# An antibody Fv against a ribosome silencing factor

Our target is the ribosome silencing factor from Desulfurella: MNEILNILCEKKIENIKIIDMRRIQVLFDYFIIGTSNSLNQSLACIDELDKLNAINHVESDDKGDWILIDTGSTIVHLFSESKRKEIDLEYLWKDMPIETFKCK

Our starting Fv, numbered sequentially along each chain, is: VH: QVQLVQSGAEVKKPGASVKLSCKASGFTDTIRIYSWVRQAPGQGLEWMGEIIAFARAANYAQKFQGRVTITADTSTSTAYMELSSLRSEDTAVYYCARVGIYVDEDSDEPSIRYIDSWGQGTLVTVSS VL: DIQMTQSPSSLSASVGDKVTITCHASQGINNRLAWYQQKPGKAPKPLIYAASNLQSGVPSRFSGGGSGADYTLTISSLQPEDFATYYCQQSHSMRSTFGQGTKVEIK

Here is the predicted structure of the unmutated complex.
Amino acid sequence: MNEILNILCEKKIENIKIIDMRRIQVLFDYFIIGTSNSLNQSLACIDELDKLNAINHVESDDKGDWILIDTGSTIVHLFSESKRKEIDLEYLWKDMPIETFKCK
Amino acid sequence: QVQLVQSGAEVKKPGASVKLSCKASGFTDTIRIYSWVRQAPGQGLEWMGEIIAFARAANYAQKFQGRVTITADTSTSTAYMELSSLRSEDTAVYYCARVGIYVDEDSDEPSIRYIDSWGQGTLVTVSS
Amino acid sequence: DIQMTQSPSSLSASVGDKVTITCHASQGINNRLAWYQQKPGKAPKPLIYAASNLQSGVPSRFSGGGSGADYTLTISSLQPEDFATYYCQQSHSMRSTFGQGTKVEIK
């Protein structure tokens, strides 16, 4: 997980949140949610994660406004600002432990 | 017109499982969130759970935790609900639903979810 | 879980009457409240979302109001086709819940 967070920070992903999903019936441990300002920025994150051999699966909506990167125990969500507000995973799981990750 | 078309009625014995399907058609955008709601004869609506299809993450009502599994296949626009260890009190009409999202673009308020489409319902009868 | 309590459980009213149904949540739900109409033998139909927003195609005689924990559905002039059961639903918490329903009979 720290390697994933470092890559997101290096690629300037904004407002990174970590949701601890271990208390509910799911097949993974964490969501990482971040705001991407462009498809190219998101693709850069994917390329770096792929170099770590960390990616099991990648899905994207039609415009790249919501990209899901499955790394096994951690699911990374990269959103445009507007799509992030629309889907609002943070509100949906507000009863779970949520941590703001601050990049250095 | 948006339609949610559910699989046909089922008759089950106590202790069995049932898996219902719900196919979305006529939508111009991708359905992101499906919900399942049931209604026993003469009773009110009972929320069972929902899934964010793209995230493959589901929430379940506490009553059904451990007995219900909600899944979705985005490539076929189909949601599924499986209920195990059936009892006679599980006899009900099971509805699938599309969860819509309202965003007030002039506000910083979080988005608001609500059911904007309902399937026709599937009767599941559990008889001893 | 958030409990939703509707009042009344049933009512009878005449065509043209103003009908008000209330929905009380066990805690504040920040306008995450929707209303549905269900006629016998049919799936529910969306009426109101976000406490006060009318769903497309719903007649203007329906309106929603309230805030915090207390919400209302109002039918300004009851019509024969409004015979139905009405349900509120909160979507504030991760686990959504419905009210028990209010049956409206027209006499």
């Amino acid at each position: 997980m720290n390697e994933i967070l470092n890559i997101l920070c290096e690629k300037k992903i904004e407002n990174i949140k970590i949701i601890d999903m271990r208390r509910i019936q799911v097949l993974f441990d964490y969501f990482i949610i971040g705001t991407s300002n462009s498809l190219n920025q998101s693709l850069a994150c994917i390329d770096e994660l792929d170099k770590l051999n960390a990616i099991n699966h990648v899905e994207s909506d039609d415009k790249g406004d919501w990209i899901l990167i499955d790394t096994g125990s951690t699911i990374v969500h990269l959103f445009s600002e507007s799509k992030r507000k629309e889907i609002d995973l943070e509100y949906l799981w507000k009863d779970m432990p949520i941590e703001t990750f601050k990049c250095k | 017109q948006v339609q949610l078309v559910q699989s046909g009625a089922e008759v089950k014995k106590p202790g069995a499982s049932v898996k219902l399907s719900c196919k979305a058609s006529g939508f111009t955008d991708t359905i992101r969130i499906y919900s399942w709601v049931r209604q026993a004869p003469g009773q009110g609506l009972e929320w069972m759970g929902e899934i964010i299809a793209f995230a493959r993450a589901a929430n379940y009502a506490q009553k059904f935790q451990g007995r219900v599994t909600i899944t979705a296949d985005t490539s076929t626009s189909t949601a599924y609900m499986e209920l195990s260890s059936l009892r006679s009190e599980d006899t009900a009409v099971y509805y699938c639903a599309r969860v819509g999202i309202y965003v007030d673009e002039d506000s910083d308020e979080p988005s608001i979810r609500y059911i904007d489409s309902w399937g026709q319902g599937t009767l599941v009868t559990v008889s001893s | 879980d958030i409990q939703m309590t509707q009042s009344p459980s049933s009512l009878s009213a005449s065509v043209g009457d103003k009908v008000t149904i209330t929905c009380h949540a066990s805690q504040g739900i920040n306008n995450r409240l929707a209303w549905y109409q269900q006629k016998p033998g049919k799936a529910p139909k969306p009426l109101i979302y976000a406490a006060s927003n009318l769903q497309s195609g719903v007649p203007s005689r329906f309106s929603g109001g309230g805030s915090g924990a207390d919400y209302t559905l109002t039918i300004s002039s009851l019509q024969p086709e409004d015979f139905a059961t009405y349900y509120c639903q909160q979507s504030h918490s991760m686990r959504s819940t419905f009210g028990q329903g209010t049956k409206v009979e027209i006499k």

Every structure and binding effect here is computed, and none is measured.

## The heavy loops against target E59, W66 and K85

Our first candidate makes four replacements: heavy E50K, R56E, V103L and S107A. If I had to sum up the prediction, it'd be "far worse". No reliable pose emerges. Heavy R56 starts in a salt bridge with target E59, so a glutamate there may be repelled, though the other replacements could matter too. The starting design stays as the reference, our best so far.

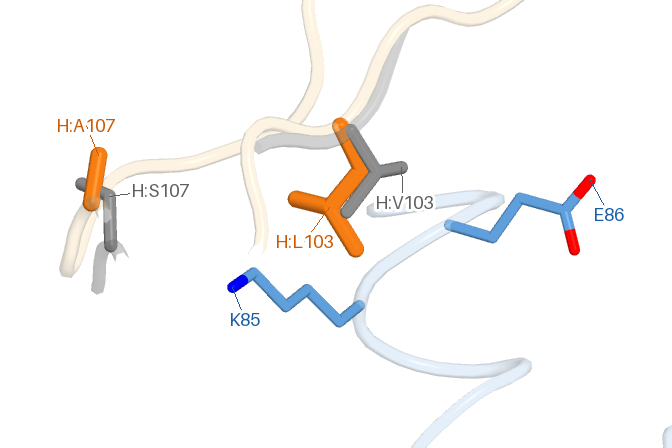
Heavy V103L and S107A are overlaid on the earlier pose by target K85 and E86, with old side chains gray, new ones orange and target residues blue. Only one of the repeated predictions is pictured each time, with dashes for its possible hydrogen bonds; the text goes by what most predictions agree on, which may be fewer bonds.

Next is heavy F54E, a variant we drop because it is predicted to bind far worse. The phenylalanine lies against target E59, S60, W66 and L68, while the glutamate version cannot be placed with confidence. In this background, trading a ring for a charge seems costly.

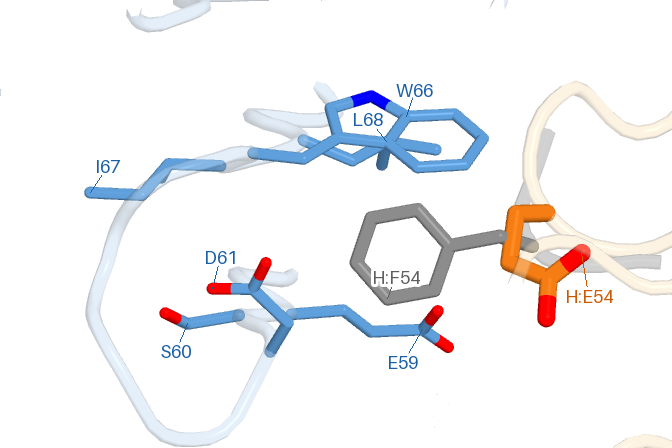
Heavy F54E is shown with target E59, S60, W66 and L68.

## The light chain at target Y91 and K94

With light H92N and M94I in place, the Fv is expected to bind worse. Light N92 keeps the hydrogen bonds to target Y91 and K94 but loses the packing against K94. Light 94 shifts from target M96 to W93, and heavy Q65 loses its hydrogen bond to target Q25. I can't separate the two replacements.

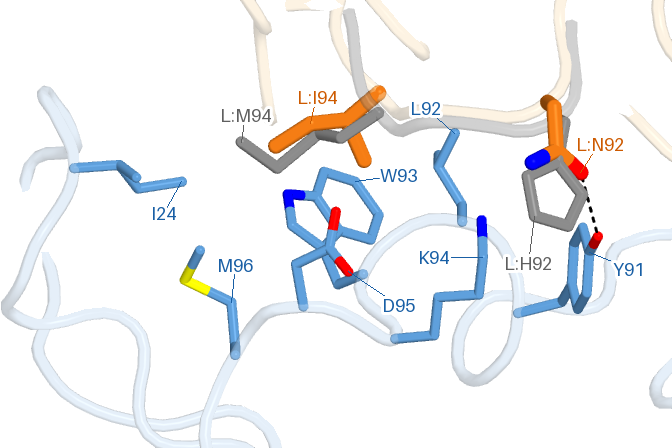
Light H92N and M94I appear with target Y91, W93, K94 and M96.

Now take light H92D. In a word, the prediction is "better". Aspartate keeps those hydrogen bonds, rests against target Y91 and forms a salt bridge with target K94, so complementary charge is a likely explanation. Light N30 also takes over a hydrogen bond to target Y91 from light R32. This becomes the reference.

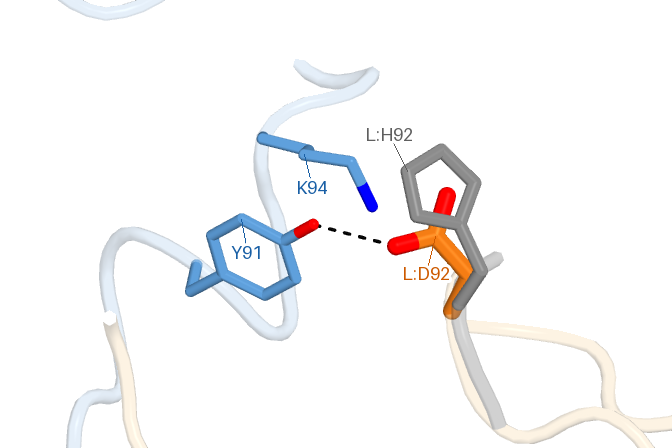
Light H92D sits beside target Y91 and K94.

## Around target W66 and the K85 helix

The candidate with heavy I52M, A55I and P110G plus light N30E is one to drop, as its computed binding is worse. Heavy I55 gains packing against target F31, W66, L68 and H77. But heavy M52 lets go of target W66, and target Y91 loses both the heavy P110 contact and the light N30 hydrogen bond. The losses may outweigh the gain.

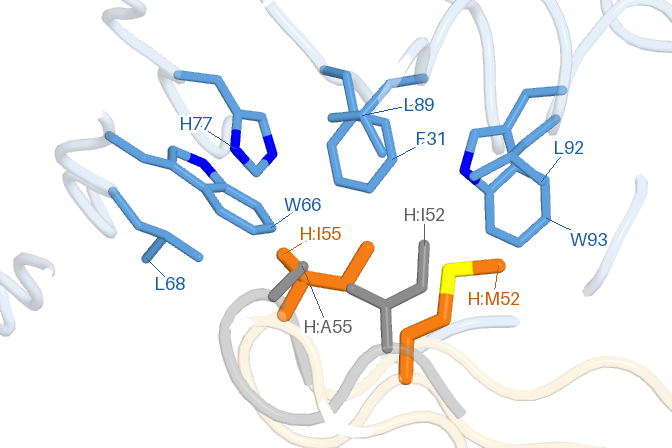
Heavy A55I and I52M are drawn among target F31, W66, L68, H77 and W93.

With heavy V103H in place, predicted binding is about the same. Histidine leans on target K85 and E86 just as valine does. The backbone hydrogen bonds from heavy D104 and S107 to target K85 disappear, at no apparent net cost. We keep the reference.

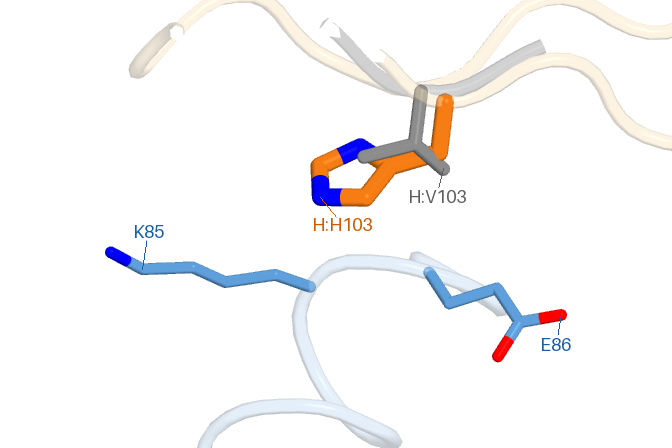
Heavy V103H lies next to target K85 and E86.

Now we combine heavy R32E, F54E and V103H with light R32H. My one word for this prediction is "better", and we have a new reference. Replacing heavy R32 removes a positive charge near target K83, which may relieve repulsion. Heavy E54 retains only the contact with target W66, but heavy I31 now meets that ring too, and heavy R56 adds a salt bridge to target D70. Heavy H103 and light H32 preserve their predecessors' packing. So heavy F54E, damaging alone in the starting design, is tolerated in this company, though we can't say that it helps.

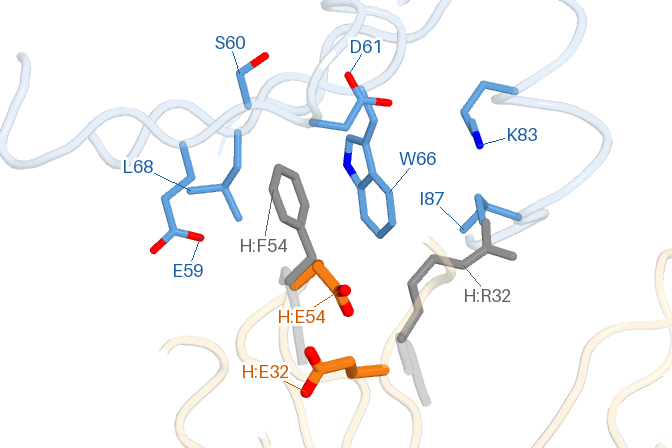
Heavy F54E and R32E are shown with target E59, W66, L68 and K83.

Then come heavy E54F and H103V with light H32R and D92H. We drop this variant, since it is modelled to bind far worse. Heavy F54 regains its broad packing, but the salt bridges from light 92 to target K94 and from heavy R56 to target D70 vanish. This is simply the starting design plus heavy R32E, so that replacement alone doesn't account for our progress.

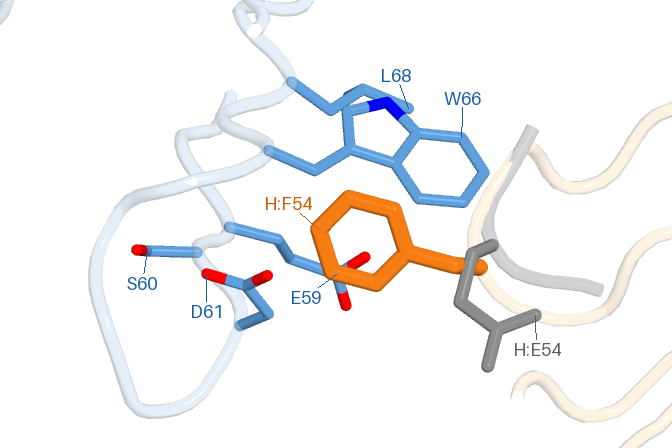
Heavy E54F faces target E59, S60, W66 and L68.

## The loops around target Y91 to W93

With heavy R113W in place, we expect worse binding. Tryptophan keeps the contact with target L92 and adds a hydrogen bond to the backbone of target I87. However, heavy I52 loses target L92, and heavy Y60 and V68 lose target Q25. Perhaps the bulky ring nudges the whole interface.

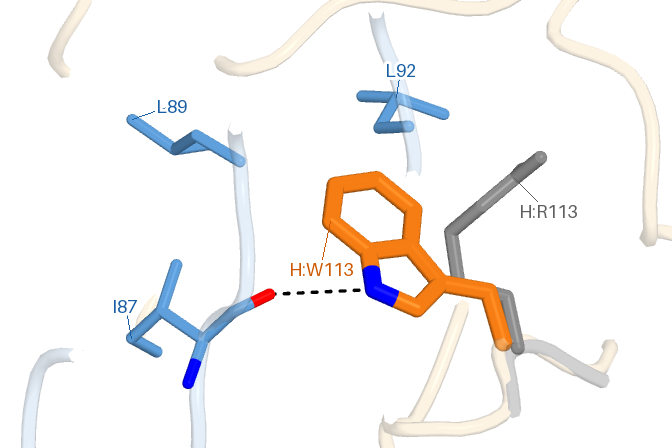
Heavy R113W appears with target I87, L89 and L92.

Next, heavy I52N and R56Y join light S93P and M94L. Summed up briefly, the prediction is "far worse", with no trustworthy pose. In the reference, heavy I52 touches target L92 and W93, light M94 touches target W93 and M96, and heavy R56 pairs with target E59 and D70. I suspect the loss of hydrophobic contact and positive charge.

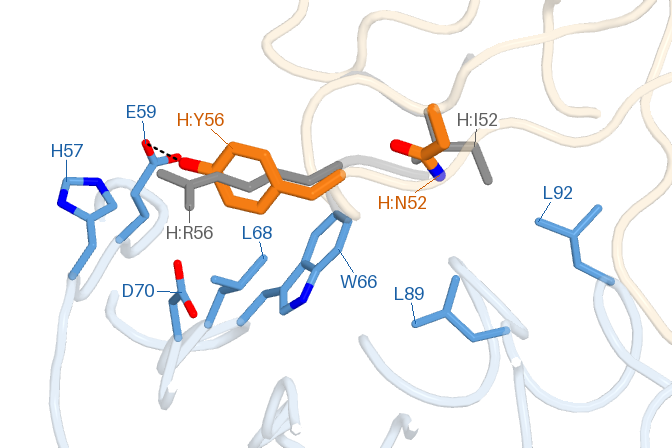
Heavy R56Y and I52N are drawn with target H57, E59, D70 and L92.

The variant with heavy D29N, H103Q and P110F plus light S93Q goes too, with far worse predicted binding. Heavy D29N removes a like charge near target D62, which sounds helpful, but heavy F110 might crowd target Y91, where the proline rests. Without a dependable pose, that remains a guess.

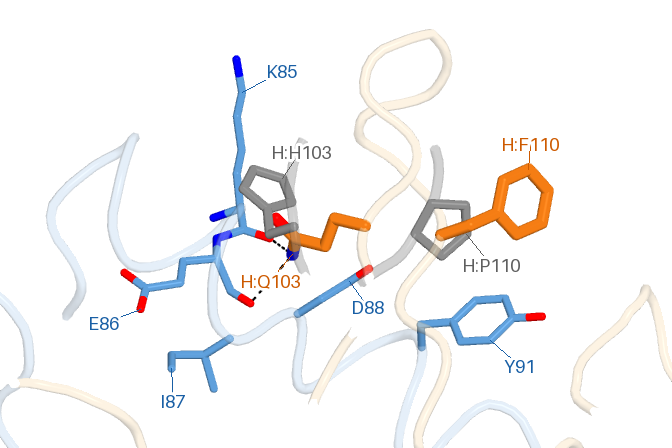
Heavy H103Q and P110F are shown by target K85, E86, D88 and Y91.

With light R95Y in place, computed binding is essentially unchanged. The arginine has no stable target contact and the tyrosine only grazes target I24, so little seems to be at stake. The reference stands.

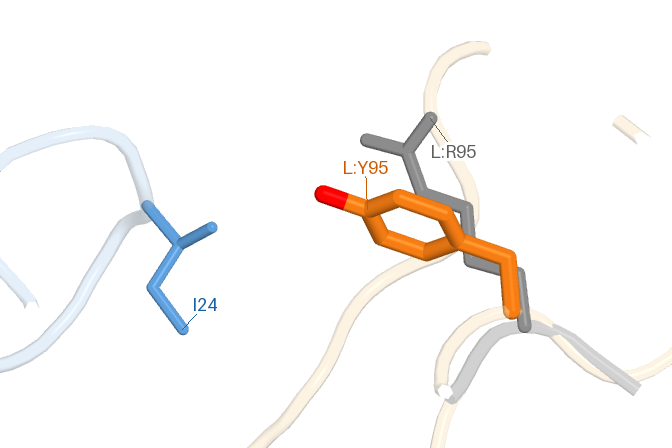
Light R95Y is shown near target I24.

What about heavy I52V with N59Y? In a word, predicted binding is "better". Heavy Y59 gives up the asparagine's hydrogen bond to target W93 but lies against both L92 and W93, while the smaller heavy V52 keeps only W93. The backbone hydrogen bond to target Q25 passes from heavy V68 to heavy A58. The valine may make room for the ring, though neither replacement is tested alone. Both enter the reference.

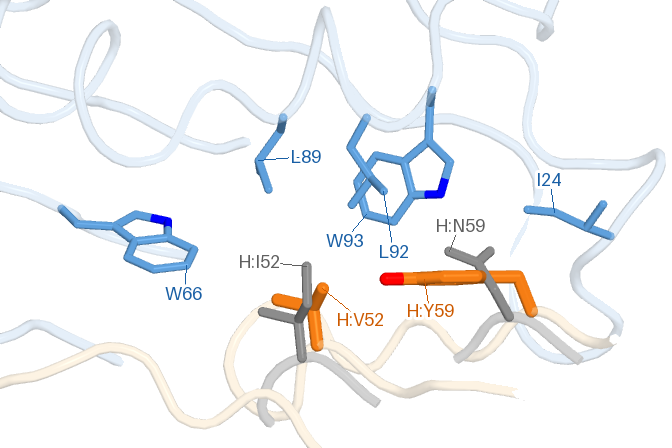
Heavy N59Y and I52V appear with target I24, W66, L92 and W93.

The candidate pairing heavy H103G with light H32R is one we drop, as it is predicted to bind far worse and finds no convincing pose. Glycine removes the side chain that rests on target K85 and E86, and may loosen the loop. Light H32 touches target Y91, but so does arginine in earlier designs, so I tentatively suspect the glycine.

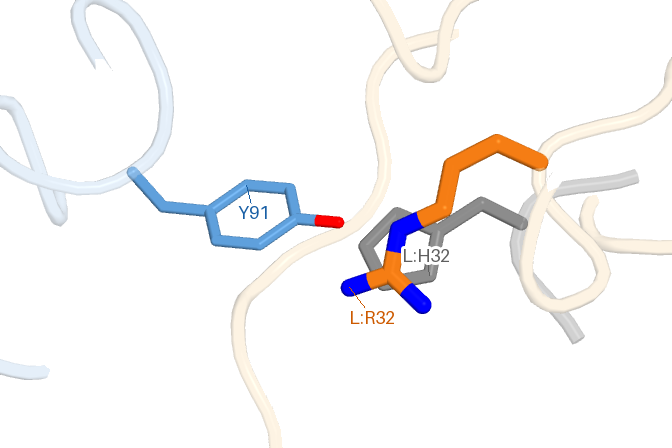
Light H32R sits beside target Y91.

## The hydrophobic surface at target W66, I87 and L92

With heavy I31R and R56S and light N30D and H32I in place, expected binding is far worse, and the pose is uncertain. Heavy I31R puts a charge where isoleucine meets target W66 and I87, and heavy R56S removes the partner of target E59 and D70. Both light replacements alter contacts of target Y91. Any of these could contribute.

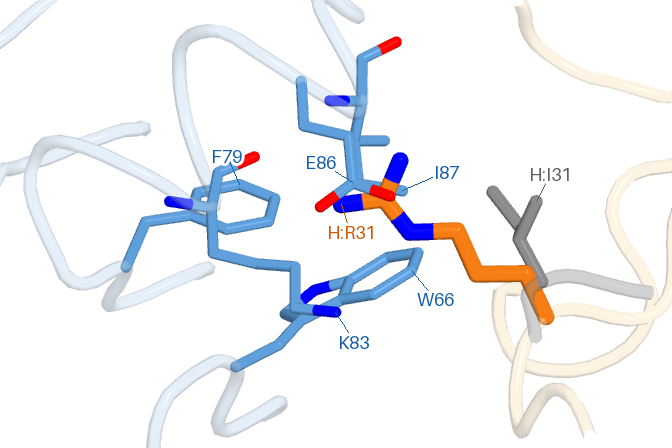
Heavy I31R is overlaid on the earlier pose among target W66, F79, K83 and I87.

Now consider heavy V52I with R113V. I'd sum up this prediction as "far worse". Heavy 52 still touches target W93, and heavy 113 still touches target L92. Yet heavy Y59 loses target L92, and heavy A58 loses its hydrogen bond to target Q25. That hints at a shifted fit, but the contacts don't fully explain so large a fall.

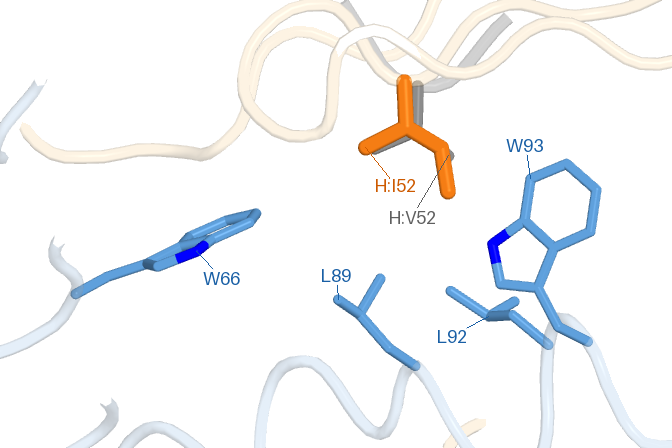
Heavy V52I is drawn with target W66, L89, L92 and W93.

## The whole interface

Our best design carries heavy R32E, I52V, F54E, N59Y and V103H, with light R32H and H92D. It is predicted to bind far better than the start, through a confidently modelled interface.

Its sequence is: VH: QVQLVQSGAEVKKPGASVKLSCKASGFTDTIEIYSWVRQAPGQGLEWMGEIVAEARAAYYAQKFQGRVTITADTSTSTAYMELSSLRSEDTAVYYCARVGIYHDEDSDEPSIRYIDSWGQGTLVTVSS VL: DIQMTQSPSSLSASVGDKVTITCHASQGINNHLAWYQQKPGKAPKPLIYAASNLQSGVPSRFSGGGSGADYTLTISSLQPEDFATYYCQQSDSMRSTFGQGTKVEIK

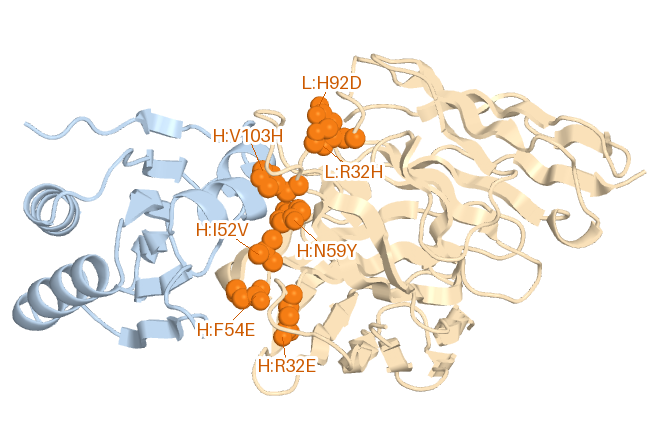
The final complex shows the target in pale blue and the Fv in pale orange, with side chains that differ from the start as orange spheres.

So what does this target want? The predictions favor hydrophobic cover for target W66, I87, L92 and W93, here from isoleucine at heavy 31 and a small valine at heavy 52 paired with tyrosine at heavy 59. They favor keeping arginine at heavy 56, facing target E59 and D70. Beside target K85 and E86, either valine or histidine serves at heavy 103.

Around target Y91, they favor heavy P110 with light N30, H32 and D92. That aspartate is the only replacement to improve predicted binding on its own. In the final model it keeps its hydrogen bonds to target Y91 and K94, though the salt bridge no longer appears.

As for what to avoid, candidates that remove heavy R56 or P110, replace heavy R113, or put charge at heavy 31 or glycine at heavy 103 all have poorer predicted binding, though mostly with other replacements alongside. And judge heavy 54 in context, because the predictions accept glutamate there in one background and reject it in another.